The target is a cupin domain-containing protein from Eubacteriales, possibly one domain of the full protein: MNNVPFTLSQVRPIRDAMTVSRPSGLGYGVPVTWFSLGAGTSITPEYYDCTTLYLGGEGNGKFLLGVDGQEVSVKPGEVLYVPPKTLCGTKTDSGMIYTEIILKKENFTMNNIIKAGQPTELKNLISYEEGSIANLDIAHADNMKFVLMAFDEGTGLTPHRAPGNAILTALEGKAIIGYEGKDYELNAGESFRFDKNGLHSVTAQGKFKMSLLLVIE

The starting binder is a nanobody, numbered sequentially along its chain: QVQLQESGGGLVQPGGSLRLSCAASGRTFSDYSMGWFRQAPGKGREFVASINWSGSNTDYTDSVKGRFTISRDNAKNTMYLQMNNLKPEDTATYYCARGGKYSPFWYPEIYSHWGQGTQVTVSS

This is the structural model for those sequences.
């Protein structure tokens, strides 16, 4: 994946009668995998010994949780927290895309504002603060951080080098992403990959909310 | 309203140790994450270490891992940086900073309040 704005549908389009998964390549210690399910397909419920997070993407579908198969929908911009040893499957009538994040147990902490089994709209968890950049931790471990940021108008992050591979996702509004000497407009629903040591900046264009998933190897 | 005051800097030989303190005024210290940054002459401000409100989440820049330890005592409204095995490249003015409650992080722009700095010089 090159360092340009992207959507999941661009990198993993929904294809008729197919179920496809691909690793994002962020790092082995925190597997981040993109799933694309064609219309009328499903993935049989399975579980992990560790916590998983699911990020909703384009399309429509259901997550099937627990032995009872409780159905929940995870929309774009929402996160679903699935505790260890919880059966989780998916199904879709019309096609769906989502991200799976596997959080191994070593030194892992989940913000308790995220309730297990309850899809949660990420942008609603964080509010703008006048003249500043608000920051909220969703999950962290020695080798990963998943954070939200809310940029008031006129704020931004000056150029810095990334300590690991990261995916930035615009949740609300737009920003200019500077990366290795080039500027890119990033709009809500789009993502941007920062490679480790990549020189990046973020300049809000109006008010802007984002998530950042960082994996440190 | 919050004021941050660093102390504990000084001159030390290579291999030596120092402990920096950051005393915070105000009654909400335990609601916030904190960080240490440093700035050497002719260089930009560099992230050193951060700690969340409870002390359960810490981060370090690569060059200080294993040598520096960030900690906090919420009853005393004080954050610390224990600096062991100091090297000449650690010479800088060290600043403490206060950010949001849950999210210590390496971007200086997320920190809303800054101390005035304390000088650390590592020289033979």
């Amino acid at each position: 994946m090159n360092n340009v704005p992207f959507t999941l549908s661009q990198v993993r389009p929904i294809r008729d009668a197919m179920t496809v998964s691909r690793p994002s390549g962020l790092g082995y210690g925190v597997p981040v995998t993109w799933f694309s399910l064609g219309a009328g397909t499903s993935i049989t419920p399975e579980y992990y010994d560790c916590t998983t997070l699911y990020l909703g993407g384009e399309g429509n579908g259901k997550f099937l949780l627990g032995v009872d198969g409780q159905e929940v929908s995870v929309k774009p911009g929402e996160v679903l927290y699935v505790p260890p040893k919880t059966l989780c499957g998916t199904k879709t009538d019309s096609g769906m895309i989502y991200t799976e994040i596997i959080l191994k147990k070593e030194n892992f902490t989940m913000n308790n504002i995220i309730k297990a089994g309850q899809p949660t709209e990420l942008k609603n968890l964080i509010s703008y603060e006048e003249g500043s950049i608000a920051n909220l931790d969703i999950a962290h471990a020695d080798n990963m951080k998943f954070v939200l940021m809310a940029f008031d108008e006129g704020t931004g992050l000056t150029p810095h080098r990334a300590p690991g591979n990261a995916i930035l996702t615009a949740l609300e509004g737009k920003a200019i992403i500077g990366y290795e000497g080039k500027d890119y407009e990033l709009n809500a629903g789009e993502s941007f990959r920062f490679d480790k040591n990549g020189l990046h900046s973020v300049t809000a264009q109006g008010k802007f909310k984002m998530s950042l998933l960082l994996v440190i190897e | 309203q919050v004021q941050l005051q660093e102390s504990g800097g000084g001159l030390v030989q290579p291999g030596g140790s120092l402990r920096l303190s950051c005393a915070a005024s105000g009654r909400t210290f335990s609601d916030y994450s904190m960080g240490w940054f440093r700035q050497a002459p002719g260089k930009g401000r560099e992230f050193v270490a951060s700690i969340n409100w409870s002390g359960s989440n810490t981060d370090y820049t690569d060059s200080v891992k294993g040598r520096f330890t960030i900690s906090r005592d919420n009853a005393k409204n004080t954050m610390y940086l224990q600096m062991n095995n100091l090297k000449p490249e650690d010479t800088a003015t060290y600043y403490c900073a206060r950010g949001g409650k849950y999210s210590p992080f390496w971007y200086p722009e997320i920190y809303s309040h800054w101390g005035q700095g304390t000088q650390v010089t590592v020289s033979s």

The site is mostly β-strand. The binder's CDR3 lies across the target's Asn135 to Asp137, a hydrophobic patch around Val147, Met149 and Leu212, the histidines His160 and His200, and a loop bearing Leu157 and Thr158. CDR2 meets the target's His140 and Lys145. Every structure and outcome here is computed, and none is measured.

## Step 1: S56T

The binder's Ser56, in CDR2, grazes the target's His140. With S56T, the complex is predicted to form about as readily, and the incumbent, the best design so far, stays. Thr56 hydrogen-bonds to His140 through its backbone, while binder Trp106 leaves target His200. The added methyl seems to matter little.

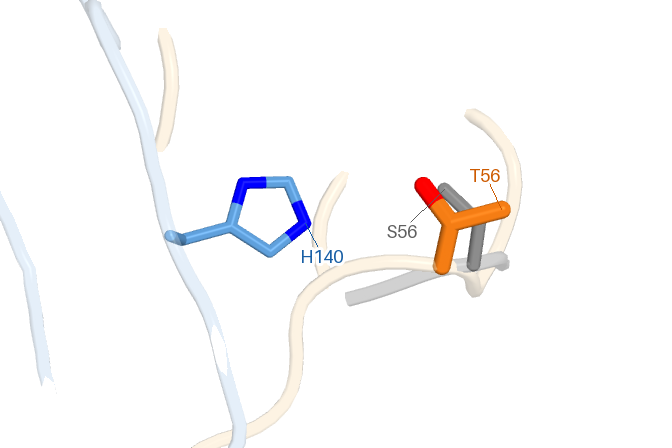
S56T beside the target's His140, with the old side chain gray, the new one orange and target residues blue. Each close-up shows one of several predicted models, with close polar atoms joined by dashes; the text follows the consensus of the predictions, so the two can differ.

## Step 2: Y102I

Tyr102, in the binder's CDR3, packs against the target's Leu136. The Y102I variant's predicted binding is on par with the incumbent's, so it is set aside. Ile102 only brushes target Asp137, and binder Ser103 and Trp106 lose contacts with target Asn135 and His200. The aromatic ring appears dispensable.

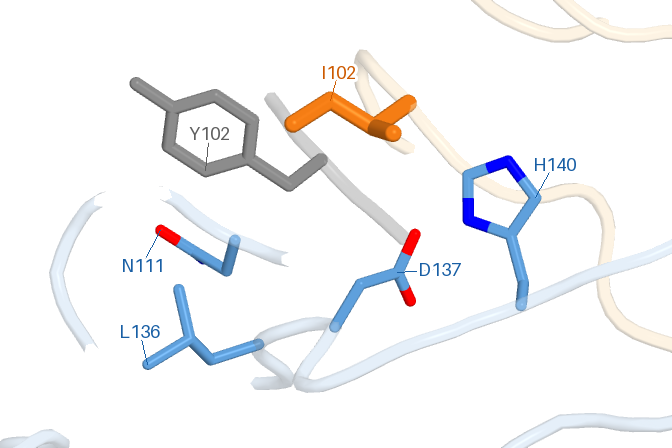
Y102I with the target's Leu136, Asp137 and His140.

## Step 3: N57W

The binder's Asn57, in CDR2, rests on the target's His140 and hydrogen-bonds to its Lys145. The prediction flags N57W as probably neutral for affinity, and it is not kept. Trp57 lies against both residues without the hydrogen bond, so added packing may offset the lost polar contact.

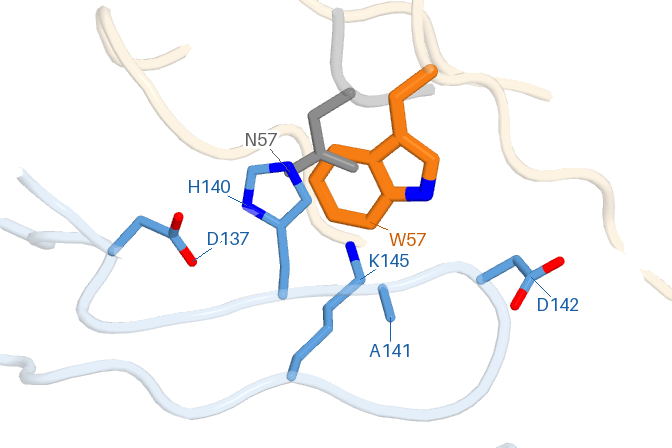
N57W with the target's His140 and Lys145.

## Step 4: Y107N+I110L

In the binder's CDR3, Tyr107 sits against the target's Met149, Leu157, His160 and His200, hydrogen-bonding to the last, while Ile110 skims target Ile133 and Asn135. With Y107N+I110L, the complex is predicted to form less readily, and both edits are dropped. The variant cannot be placed reliably on the target. Losing the well-packed tyrosine is a plausible cause, but the edits are not tested separately.

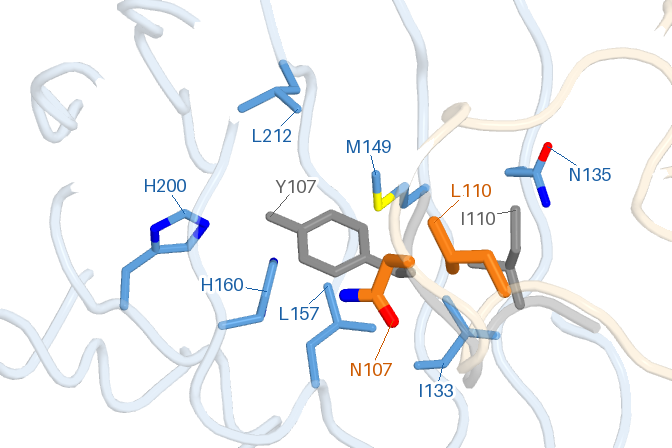
Y107N+I110L with the target's Ile133, Met149, Leu157, His160 and His200.

## Step 5: E109T

The binder's Glu109, in CDR3, lies against the target's Leu157 and Thr158 and hydrogen-bonds to both the backbone and side chain of Thr158. Modelled binding of the E109T variant is far weaker than the incumbent's, and it is discarded. No dependable pose emerges. A short, neutral threonine probably cannot reproduce the carboxylate's hold on this loop.

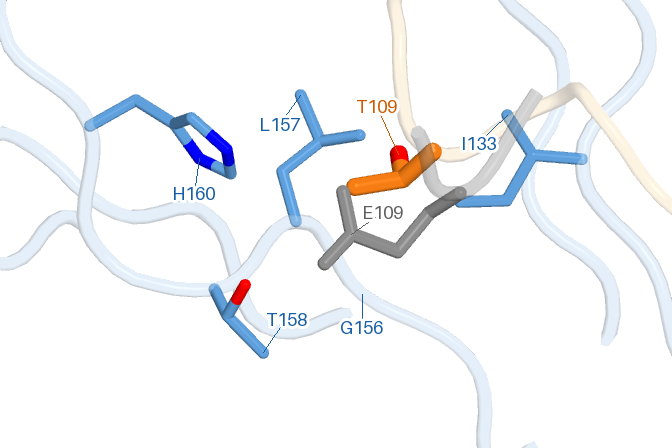
E109T, laid onto the earlier design's pose, with the target's Leu157 and Thr158.

## Step 6: Y102D

The binder's Tyr102 still leans on the target's Leu136. The prediction flags Y102D as an affinity gain, and the variant becomes the incumbent. Asp102 only lightly meets target Leu136 and Asp137, while binder Phe105, Trp106 and Tyr107 lose their packing on target Lys145, His200 and Met149, respectively. The contacts do not explain the gain.

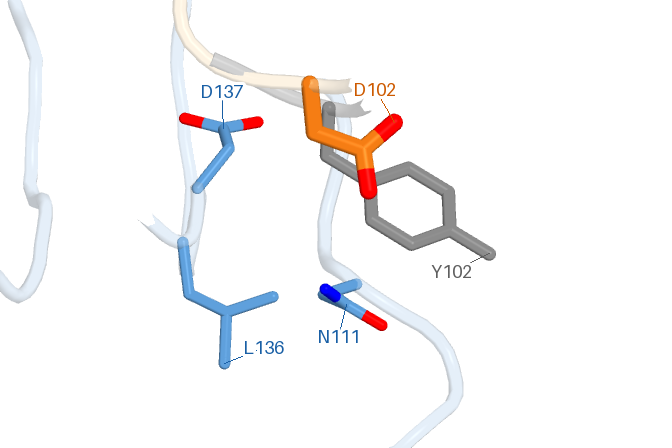
Y102D with the target's Leu136 and Asp137.

## Step 7: N57Y

The binder's Asn57 touches the target's His140 and hydrogen-bonds to its Lys145. With N57Y, the complex is expected to form about as readily, so the incumbent stands. Tyr57 keeps only the His140 packing; elsewhere, binder Ser103 hydrogen-bonds to target Asn135 and binder Tyr107 regains target Met149. Position 57 seems to accept a ring without needing one.

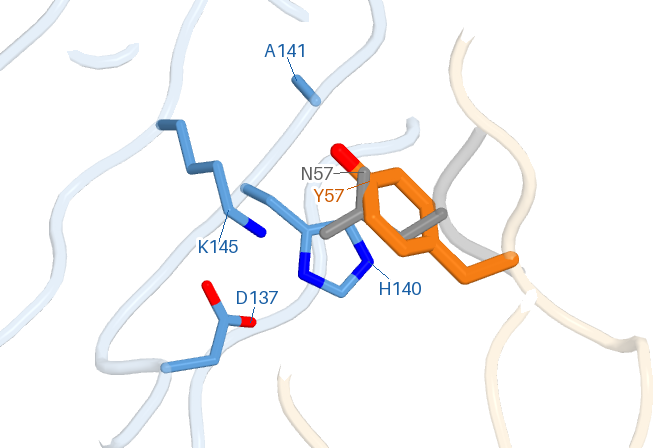
N57Y with the target's Asp137, His140 and Lys145.

## Step 8: S103T

In the incumbent, CDR3's Ser103 has only glancing contact with the target's Asn135, Leu136, Asp137 and Val147. The S103T variant's computed binding roughly matches the incumbent's, and it is not adopted. Thr103 hydrogen-bonds to Asn135 through its backbone, and both packs against and hydrogen-bonds to Asp137. These added contacts bring no clear benefit, and either small hydroxyl residue seems to serve.

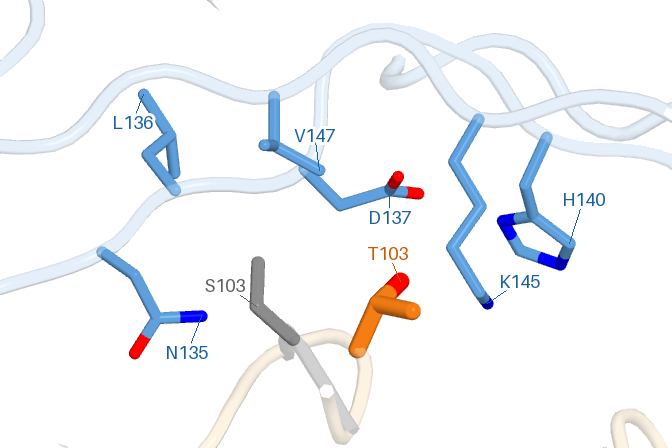
S103T with the target's Asn135, Leu136, Asp137 and Val147.

## Step 9: I110R

The binder's Ile110 now brushes the target's Asn135 and Met149. The prediction flags I110R as a large affinity loss, and it is rejected. The variant finds no trustworthy pose. A long, charged side chain probably fits poorly on this partly hydrophobic surface, however light the isoleucine's contact looks.

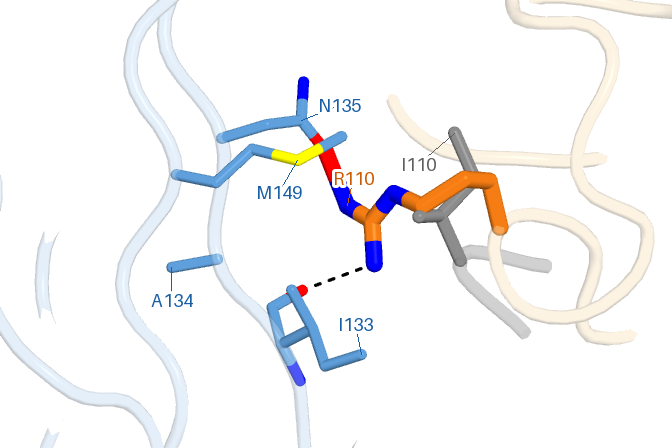
I110R with the target's Ile133, Asn135 and Met149.

## Step 10: E109R

The binder's Glu109 holds the target's Leu157 and Thr158, with its hydrogen bonds going to Thr158. With E109R, the complex is predicted to form far less readily, so glutamate stays. The modelled placement is unreliable. Arginine's side chain donates hydrogen bonds where a carboxylate accepts them, which likely mismatches this loop.

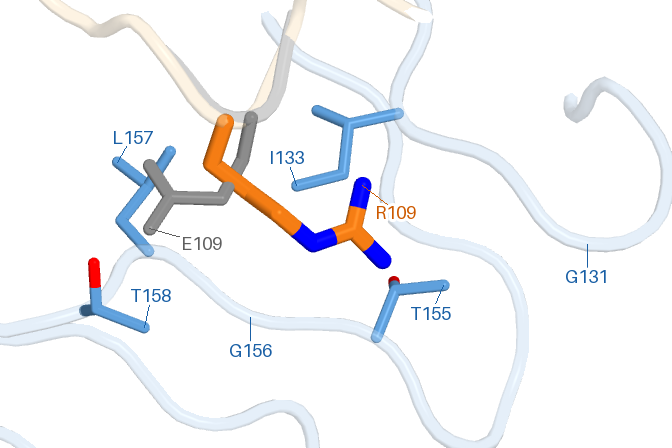
E109R with the target's Gly156, Leu157 and Thr158.

## Step 11: E109T

E109T now comes on the Asp102 background, where binder Glu109 makes the same bonds to the target's Thr158. The variant's predicted binding is far weaker than the incumbent's, and it is dropped. This time a pose is available: Thr109 touches Thr158 but hydrogen-bonds to the backbone of target Gly156 instead. That single bond seems a poor substitute for the hold on Thr158.

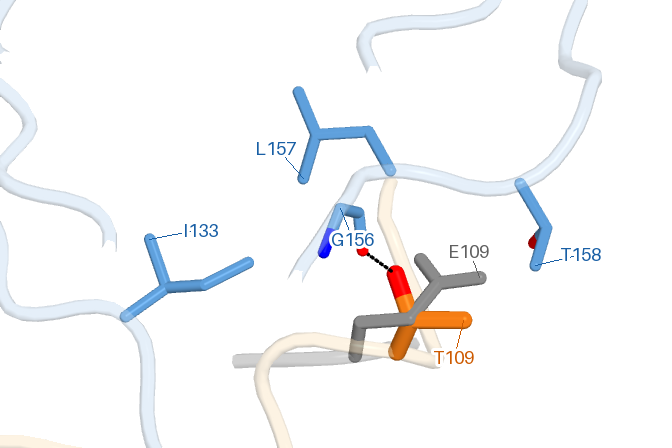
E109T with the target's Gly156, Leu157 and Thr158.

## Step 12: N57Y+E109D

The binder's Asn57 contacts the target's His140 and Lys145, and its Glu109 contacts target Leu157 and Thr158. The prediction flags N57Y+E109D as an affinity gain, and both edits enter the incumbent. Each new residue keeps its predecessor's packing and hydrogen bonds, and binder Phe105 regains target Lys145. N57Y alone is neutral in step 7, which points to E109D, at least alongside Tyr57. The shorter aspartate may make the same bonds with less flexibility to give up.

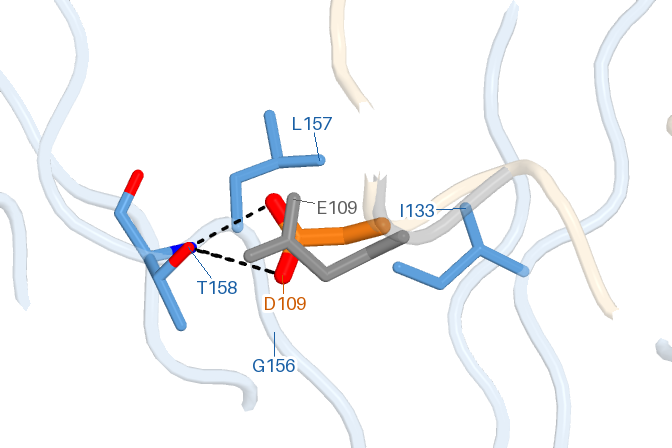
The E109D edit with the target's Gly156, Leu157 and Thr158.

## Step 13: G100L+D109E

The binder's Gly100, in CDR3, has no steady contact with the target, while its Asp109 is bonded to target Thr158. With G100L+D109E, the complex is expected to form less readily, and the incumbent is retained. Leu100 skims target Ile133, Ala134 and Asn135; Glu109 keeps the Thr158 bonds and adds one to target His160. The loss fits a preference for aspartate, but replacing glycine could also strain CDR3, so neither edit can be blamed alone.

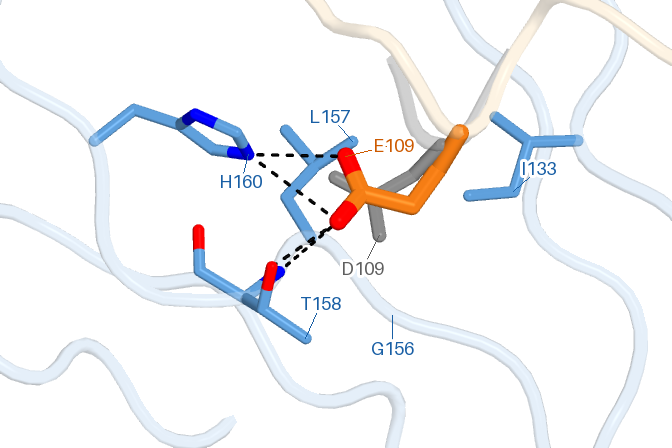
The D109E edit with the target's Leu157, Thr158 and His160.

## Step 14: W106F

The binder's Trp106, in CDR3, now spans the target's Lys145, His160, Pro163 and Leu214. The W106F variant's predicted binding is far stronger than the incumbent's, and it takes over. Phe106 keeps only Pro163 and Leu214, but binder Ser103 gains hydrogen bonds to the backbones of target Asn135 and Asp137, and binder Tyr57 reaches Asp137. The smaller ring may let CDR3 settle more closely against that strand.

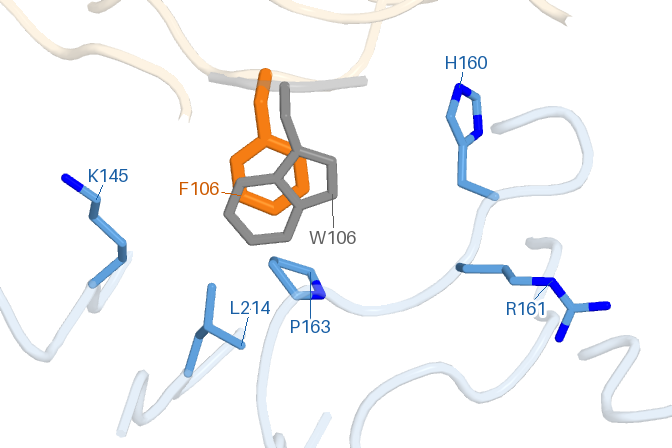
W106F with the target's Lys145, His160, Pro163 and Leu214.

## Step 15: I110M

The binder's Ile110 now packs against the target's Ile133 and Asn135. The prediction flags I110M as an affinity loss, so isoleucine stays. Met110 adds target Met149, but binder Ser103 leaves target Leu136 and binder Pro104 loses its backbone hydrogen bond to Asn135. As with arginine, a longer, more flexible side chain seems to fit badly, here perhaps nudging CDR3 off the strand.

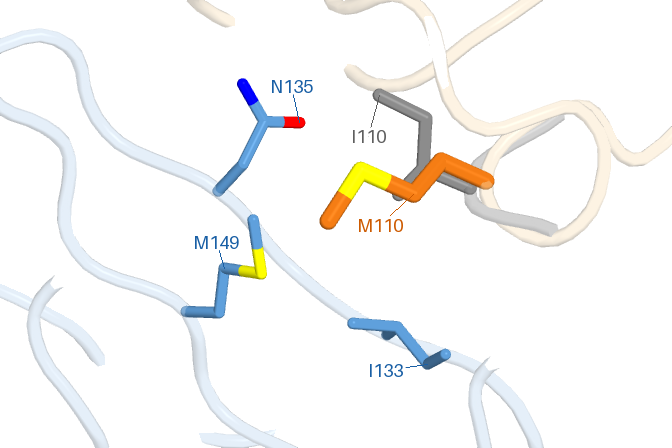
I110M with the target's Ile133, Asn135 and Met149.

## Step 16: Y57S+D109N

The binder's Tyr57 rests on the target's Asp137 and His140, and its Asp109 grips target Leu157 and Thr158. With Y57S+D109N, the complex is predicted to form far less readily, and neither edit is kept. Ser57 touches and hydrogen-bonds to His140, while Asn109 retains the Thr158 bonds but packs only on Leu157. Binder Ser103 loses its backbone pairing with target Asn135, and a new salt bridge from binder Asp62 to target Lys196 does not compensate. Losing the charge at 109 is a likely cause, given the threonine and arginine results, though Y57S may contribute.

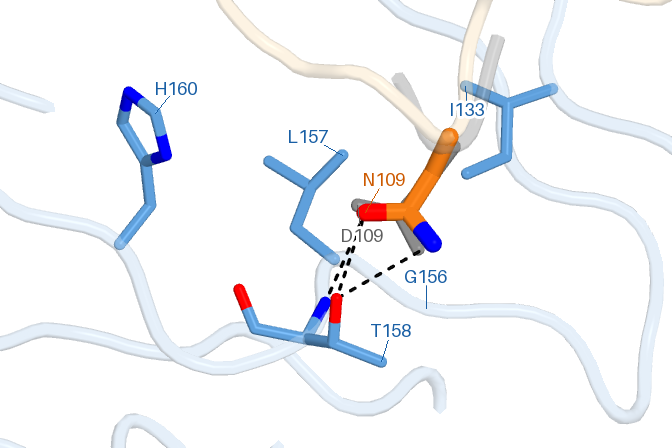
The D109N edit with the target's Leu157, Thr158 and His160.

## The resulting design

The best design is the step 14 variant, carrying N57Y+Y102D+W106F+E109D: QVQLQESGGGLVQPGGSLRLSCAASGRTFSDYSMGWFRQAPGKGREFVASINWSGSYTDYTDSVKGRFTISRDNAKNTMYLQMNNLKPEDTATYYCARGGKDSPFFYPDIYSHWGQGTQVTVSS

Its interface is modelled with confidence, and its predicted binding is far stronger than the starting nanobody's.

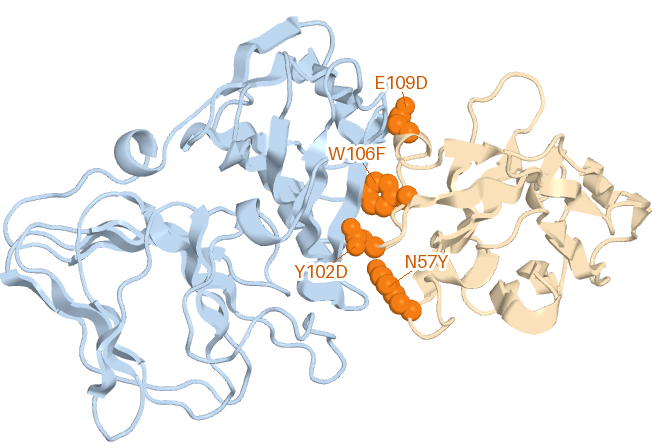
The final complex, with the target pale blue, the binder pale orange and side chains that differ from the start as orange spheres.

The predictions favor a carboxylate at binder position 109, preferably aspartate, hydrogen-bonded to the target's Thr158. They also favor an aromatic core: binder Phe105 on target Val147 and Leu212, phenylalanine rather than tryptophan at 106 against target Pro163 and Leu214, and binder Tyr107 among target Met149, Leu157, His160 and His200. Phe105 is never varied, and Tyr107 only in a paired edit, so their case rests mainly on contacts.

Along the target's Asn135 to Asp137 strand, the models favor backbone hydrogen bonding, a small hydroxyl residue at binder position 103 and a compact isoleucine at 110. Aspartate is preferred at 102 for unclear reasons, despite ending up near the target's like-charged Glu129. In CDR2, positions 56 and 57 look tolerant, while the untested Asp59 keeps its salt bridge to target Lys145.

The predictions argue against neutral or positive residues at 109, long side chains at 110, and choosing an edit simply because it touches more of the target.